# Fitting a nanobody to a DUF4878 domain-containing protein

The site on this DUF4878 domain-containing protein poses a problem of mixed chemistry. Its helices and strands present aromatic and aliphatic side chains alongside acids and bases, so a binder must cover greasy surface without stranding charges away from water or a partner. All structures and binding outcomes here are computed predictions, not measurements.

Target sequence: MRKLLYFPVLILALACTSAPDAGELAAVAAKGCYDLLIEGKYDDYVAGRYTPDSIPDSYREQLVTNAKMFAGQQQDEHRGIKEVRIVNAKADTARHTAQVFLVFSYGDSTSEEVMVPMVEHRGVWKMK

Starting nanobody: EVQLVESGGGVVQPGGSLRLSCAASGFTNNKSDPYWYRQAAGIERELIASIEEDEDTDYVKSVKGRFTISRDNSENTMYLQMNSLRAEDTGLYYCATPKEGVFEPFQRLHWGQGTLVTVSS

Folding the sequences together gives this model.
Amino acid sequence: MRKLLYFPVLILALACTSAPDAGELAAVAAKGCYDLLIEGKYDDYVAGRYTPDSIPDSYREQLVTNAKMFAGQQQDEHRGIKEVRIVNAKADTARHTAQVFLVFSYGDSTSEEVMVPMVEHRGVWKMK
Amino acid sequence: EVQLVESGGGVVQPGGSLRLSCAASGFTNNKSDPYWYRQAAGIERELIASIEEDEDTDYVKSVKGRFTISRDNSENTMYLQMNSLRAEDTGLYYCATPKEGVFEPFQRLHWGQGTLVTVSS
Repeated sequence: MRKLLYFPVLILALACTSAPDAGELAAVAAKGCYDLLIEGKYDDYVAGRYTPDSIPDSYREQLVTNAKMFAGQQQDEHRGIKEVRIVNAKADTARHTAQVFLVFSYGDSTSEEVMVPMVEHRGVWKMK
Repeated sequence: EVQLVESGGGVVQPGGSLRLSCAASGFTNNKSDPYWYRQAAGIERELIASIEEDEDTDYVKSVKGRFTISRDNSENTMYLQMNSLRAEDTGLYYCATPKEGVFEPFQRLHWGQGTLVTVSS
């Protein structure tokens, strides 16, 4: 009487497809932060930045103010950022850092490539 | 004022080699991480290679093993050695380097004007 071999590892064997690449995770996080900026959700955009766990409220408010000023400048100069696309990302997993390359598409039909330095902190990718 | 000038482009047969140069002037903070991009007709620019200050290099899959990025810090010049060239490598090649950010957390890029590489028989 043979015990039926069940194959529960079939789902766990899909872990051999490996977790998403660290650069891909960093890139999704960076794009997500700029999508929030485009939506005018400046507090949430700032939450995507790496900060020490405890910072003064006045410092956080300054970061929010800077984000609003930046968005206003993009509105004045380029008619706003309308879309953000991921171009590429390079992760350094040993240092828990990444460089994410994005394209900002502007309302004036121009675009700009930028690089966002990222850090992984406590399992979450944040903008440096 | 920062300037990046690419050179070394030209016409080459498949399987051939070219060496691109990127001469930099006008900034001297020596913290630039130079990048190579290329742009085929009708397609957006793609990052293909990078080299960091500590000489750590990275390449996209389509050029890895065929292209080599390097630099000569004494001449403020970066290079891209392109071997085993293919027709799909045809395009305008740009060097780029980060500007100091105005509103971190991102850096805008300085761009050169590009140098054309044509791979055709």

Residues are numbered sequentially along each chain, not by an antibody scheme. Every swap is in the binder, and each step is compared with the current lead, initially the starting nanobody.

## Step 1: S50Y, T57M, F103M and L109Y

In CDR2, S50 and T57 only graze target K90. In CDR3, F103 rests against target F70 and Q73, and L109 against target E113. According to the prediction, these swaps make the binder worse at holding the target. No reliable pose emerges, and no single swap can be blamed. The lead stands.

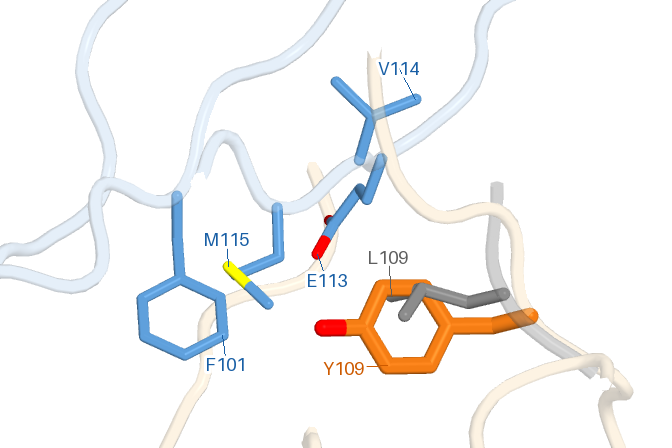
L109Y beside target F101, E113, V114 and M115, with the old side chain gray, the new one orange and target residues blue. Each close-up shows one of several predicted models, with close polar atoms joined by dashes; the text goes by what most predictions agree on, which may be fewer bonds.

## Step 2: P105L and L109N

P105 in CDR3 nestles against target Y45, R49 and M127, while L109 meets target E113. The computed verdict on this pair: probably a worse binder. Its placement is uncertain, and both swaps are dropped. Losing proline may loosen the loop, or asparagine may pack less well than leucine.

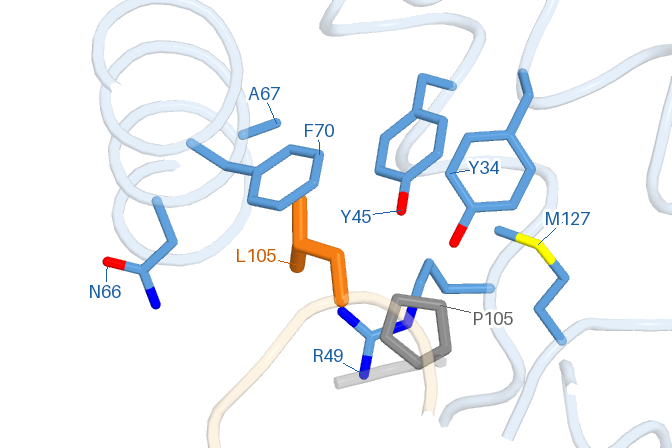
P105L among target Y45, R49, F70 and M127.

## Step 3: D56I, E104Q, P105D and F106Q

D56 in CDR2 forms a salt bridge with target K90. In CDR3, E104 has no steady partner, P105 touches target Y45, R49 and M127, and F106 sits among target Y34, F70, F104, V114 and V116.

In this model, the swaps appear to leave the binder far worse at binding the target, with no dependable pose, and none is kept. Removing a salt bridge or putting a charge in the proline's place could be costly, but the effects cannot be separated.

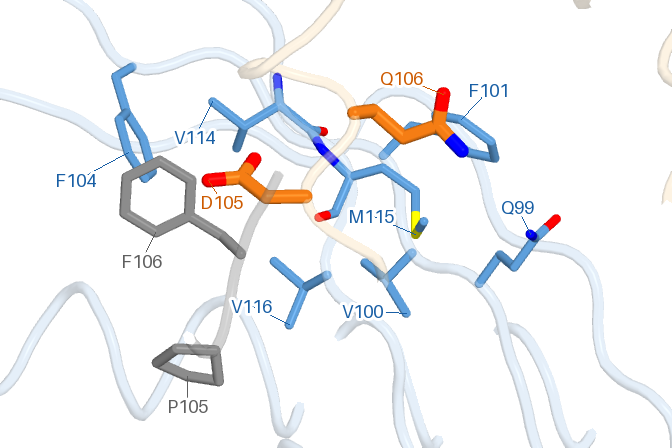
F106Q and P105D laid onto the earlier design's pose, with target F104, V114, M115 and V116.

## Step 4: P105Y, Q107Y, R108K and L109R

Along CDR3, P105 contacts target Y45, R49 and M127, and Q107 hydrogen-bonds backbone to backbone with target M115. R108 has a hydrogen bond to target Q74 and a salt bridge to target E112, and L109 lies against target E113.

This combination probably impairs binding, the prediction suggests, so the lead is unchanged. The new contacts are unresolved. Tyrosines may crowd the loop, and lysine may not reach both of arginine's partners.

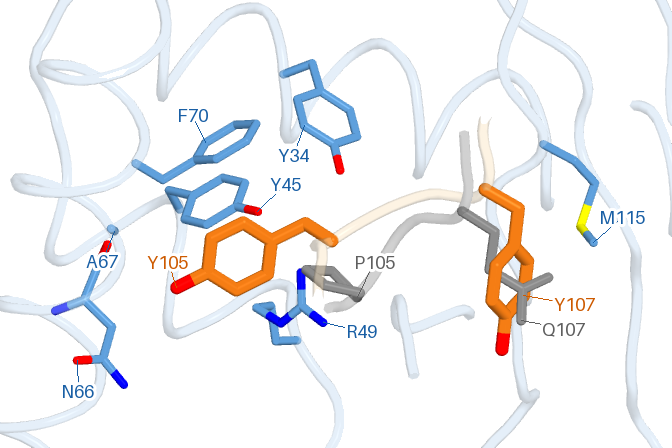
P105Y and Q107Y with target Y45, R49, F70 and M115.

## Step 5: Y35H

Y35 in CDR1 leans on target F101. The Y35H change is predicted to hurt binding and is discarded. There is no trustworthy pose to inspect, but the smaller, more polar histidine is plausibly a poorer companion for a phenyl ring.

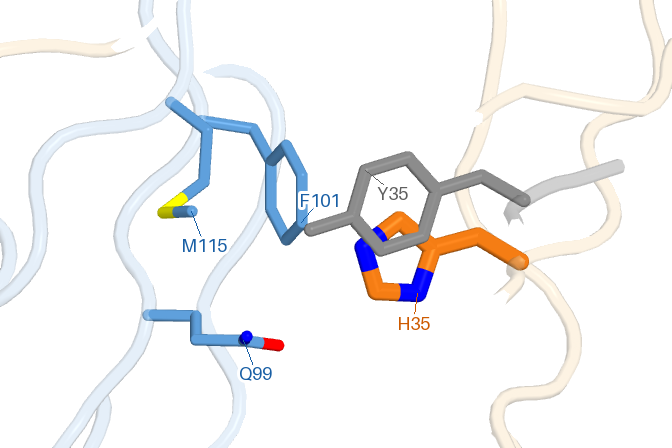
Y35H near target Q99, F101 and M115.

## Step 6: T57K and R108Y

T57 brushes target K90, while R108 engages target Q74 and E112. According to the prediction, the pair weakens the binder's hold, and the lead stays. The pose is uncertain, though charge offers two possible explanations: tyrosine cannot form the salt bridge to target E112, and the new lysine may repel target K90.

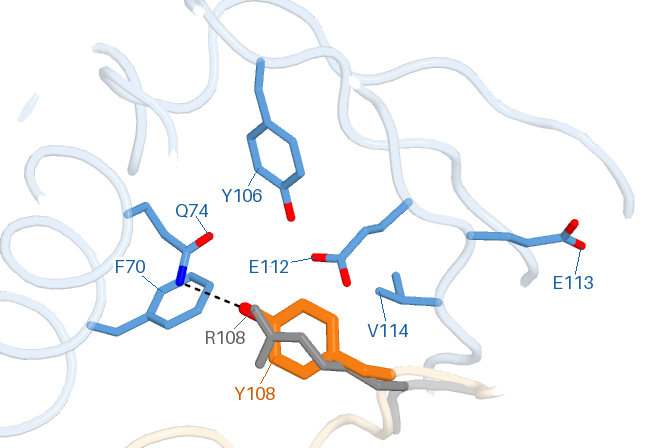
R108Y with target F70, Q74, E112 and E113.

## Step 7: E52D and F106Q

E52 in CDR2 skims target K90 and Q99. F106 occupies the hollow lined by target Y34, F70, F104, V114 and V116. The computed verdict: probably a better binder. This becomes the current lead.

D52 now forms a salt bridge with target K90. Q106 keeps most of the old packing and adds hydrogen bonding to target Y34, while binder F103 gains a backbone hydrogen bond to target R49. An amide may suit this largely greasy hollow because a tyrosine offers it a polar partner. Either swap could be responsible, but F106Q also appears in step 3, so a losing set need not condemn every member.

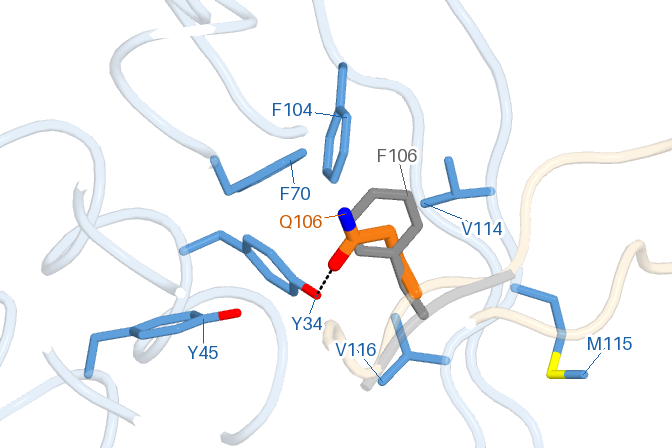
F106Q among target Y34, F70, F104 and V114.

## Step 8: Y35M

In the current lead, Y35 touches target F101 and hydrogen-bonds to target Q99. In this model, Y35M appears to leave binding about the same, and it is not adopted. Methionine still covers target F101 but lacks the hydrogen bond. Read alongside step 5, this suggests that nonpolar contact matters more here than the hydroxyl.

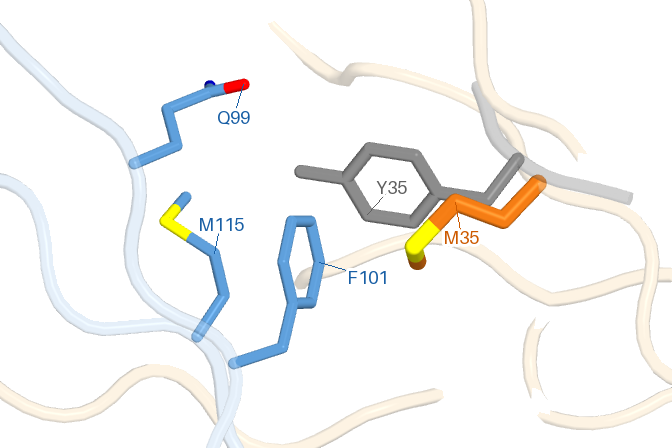
Y35M beside target Q99, F101 and M115.

## Step 9: D33Y, E100F, E104Q and Q107G

D33 in CDR1 hydrogen-bonds to target Q99. In CDR3, E100 has no stable contact, E104 hydrogen-bonds to target Y45 and touches target F70, and Q107 pairs with the backbone of target M115 while touching target P117.

By the prediction, this set probably improves binding greatly, and all four swaps enter the lead. Y33 lies across target Q99 and M115, and F100 reaches target P117. Q104 stays against target F70, and G107 keeps the backbone bond. In CDR2, D54 now touches target R95, while D56 and D58 gain salt bridges to target R95 and K90 respectively. Binder L47 loses contact with target N88. Replacing acids with rings likely covers the target's nonpolar strand surface better, although no swap is tested alone.

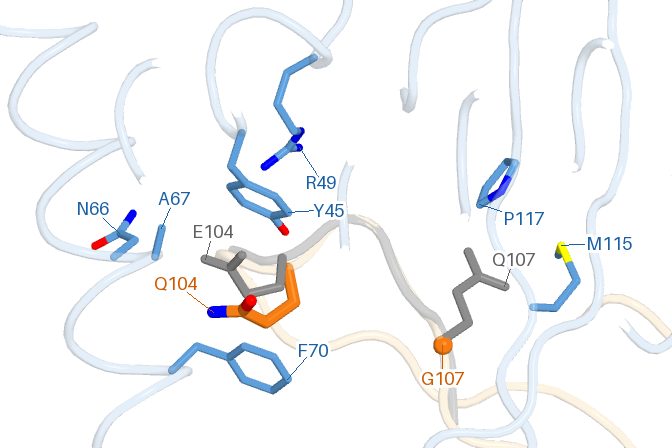
E104Q and Q107G with target Y45, F70, M115 and P117.

## Step 10: S50N and D58N

S50 lies at the fringe of target K90, while D58 rests against that lysine in a salt bridge. The double change is predicted to hurt binding badly, leaves no credible pose and is dropped. Neutralizing D58 is the natural suspect, since asparagine keeps its shape but not its charge, though S50N may contribute.

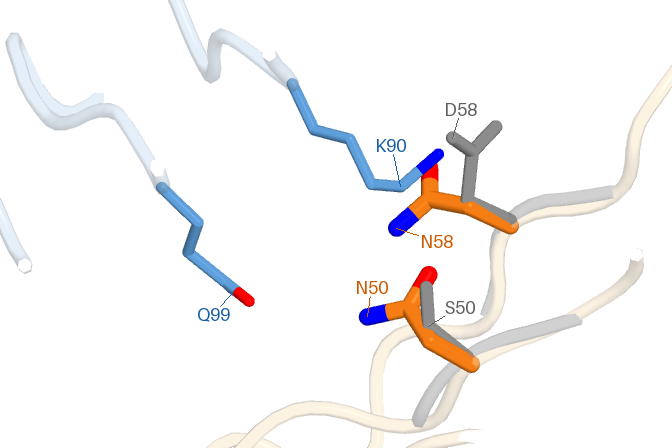
D58N and S50N laid onto the earlier design's pose, with target K90 and Q99.

## Step 11: D56E and R108H

D56 pairs with target R95, close to the like charge of target D92. R108 still holds target Q74 and E112. According to the prediction, these swaps make the binder far worse at holding the target, so neither is kept. No pose can be trusted. Histidine, short and mostly neutral, probably cannot replace arginine, and the longer glutamate may also misplace its charge.

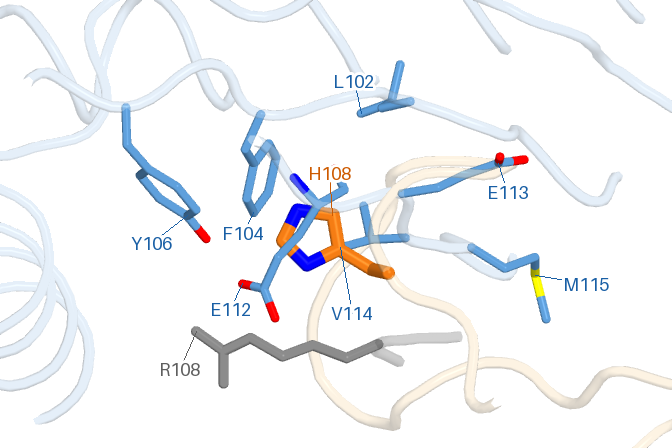
R108H laid onto the earlier design's pose, with target E112, E113 and V114.

## Step 12: S50G, D52K, F103T and Q106F

S50 grazes target K90, and D52 now pairs with target R95 near target D92. F103 touches target N66, and Q106 hydrogen-bonds to target Y34 within the hollow. The computed verdict: probably a much worse binder, and the lead holds.

The variant has no convincing placement. Reversing a charge beside target R95 and losing the bond to target Y34 are both plausible costs.

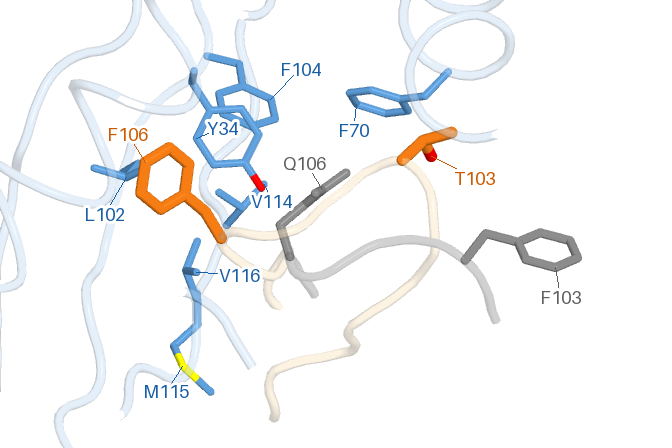
Q106F and F103T laid onto the earlier design's pose, with target Y34, F70, F104 and V114.

## Step 13: Y33Q, Y35D, D58W and G107Y

Y33 covers target Q99 and M115, and Y35 contacts target Q99 and F101. D58 pairs with target K90, and G107 with the backbone of target M115. In this model, the swaps appear to leave the binder worse at binding, and they are set aside.

Q33 and D35 have no steady contacts, and W58 touches target K90 without a salt bridge. Y107 keeps the backbone bond and lies on target M115 and P117, while binder F100 loses that proline. Framework contacts also shift, and binder D54 leaves target R95. The lost aromatic coverage and charge pairing probably outweigh the new packing.

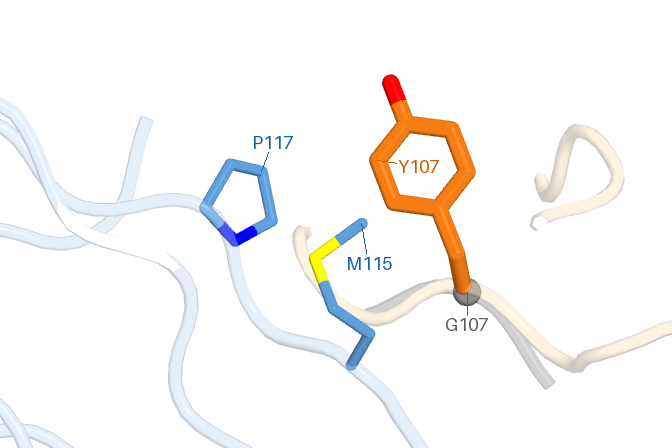
G107Y beside target M115 and P117.

## Step 14: F100M

F100 rests on target P117. The prediction is that F100M probably impairs binding severely, so phenylalanine stays. No reliable pose shows why, but this lone swap suggests that hydrophobicity is not enough: a flat, rigid ring may fit against proline as a flexible chain cannot.

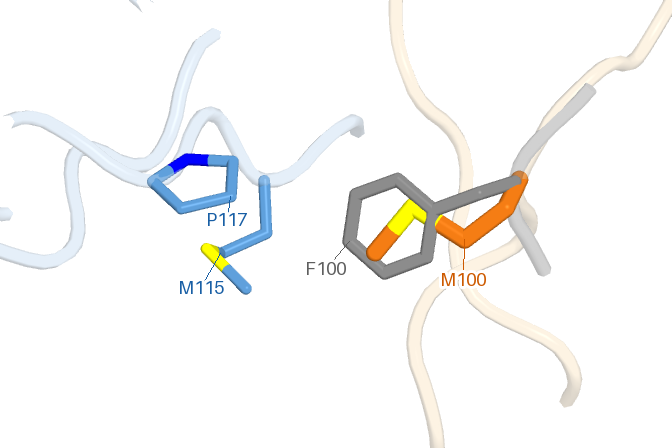
F100M laid onto the earlier design's pose, with target M115 and P117.

## Step 15: P98A

P98, near the start of CDR3, touches target M115. The P98A change is predicted to help binding and joins the lead.

Alanine keeps that contact. Binder F100 now also reaches target M115, and L109 gains target V114 and M115, although framework Y37 loses its hydrogen bond to target E113. Removing proline's constraint may let the loop settle more closely on the strand.

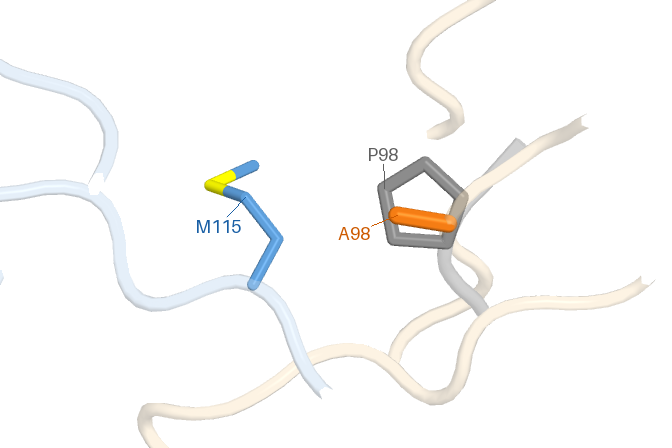
P98A beside target M115.

## Step 16: Y33R and Y35F

Y33 lies over target Q99 and M115. Y35 touches target F101 and Q99, hydrogen-bonding to the latter. According to the prediction, the pair makes the binder far worse at holding the target, and the lead is retained.

R33 touches target M115, and F35 meets target F101 and M115, but neither engages target Q99. Binder L109 also trades target M115 for F101. Because step 8 loses the position 35 hydrogen bond with little effect, arginine is the likelier cause, though it is not isolated.

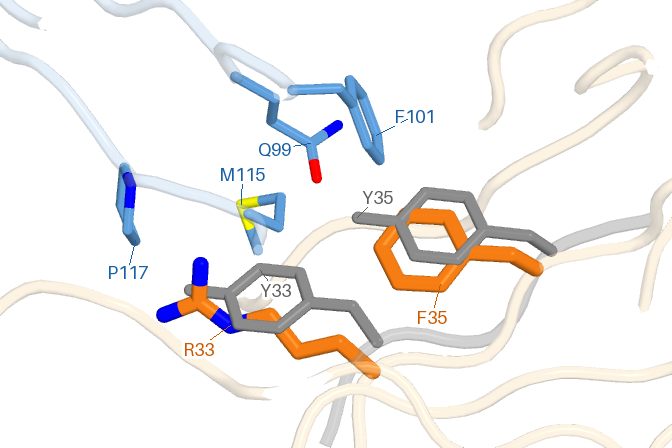
Y35F and Y33R with target Q99, F101, M115 and P117.

## The resulting design

The best design is the lead from step 15, which carries D33Y, E52D, P98A, E100F, E104Q, F106Q and Q107G. It is predicted to bind far better than the start, with a confidently modelled interface.

Final sequence: EVQLVESGGGVVQPGGSLRLSCAASGFTNNKSYPYWYRQAAGIERELIASIDEDEDTDYVKSVKGRFTISRDNSENTMYLQMNSLRAEDTGLYYCATAKFGVFQPQGRLHWGQGTLVTVSS

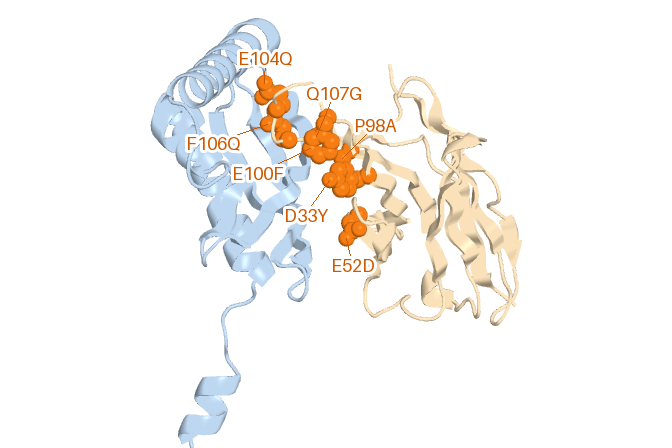
The whole final complex, with the target pale blue, the binder pale orange and side chains that differ from the start as orange spheres.

## What this target wants

The predictions favor a CDR3 that pairs with the target's strand, through backbone bonds from binder G107 to target M115 and from binder L109 to target E113. Around these they favor alanine over proline at binder position 98, phenylalanine at 100 against target M115 and P117, and tyrosine at 33 over target Q99 and M115. Binder position 35 appears to need nonpolar bulk against target F101, which tyrosine or methionine supplies.

Toward the helices, the favored binder keeps P105 against target R49 and M127 and offers Q106 to target Y34. Complementary charges complete the interface: binder D54 and D56 meet target R95, D58 meets target K90, and R108 meets target E112.

The clearest things to avoid are histidine at binder position 35 and methionine at 100, each tested alone. The predictions also disfavor removing the CDR2 acids or replacing binder Y33, P105 or R108, though that evidence comes only from combined swaps.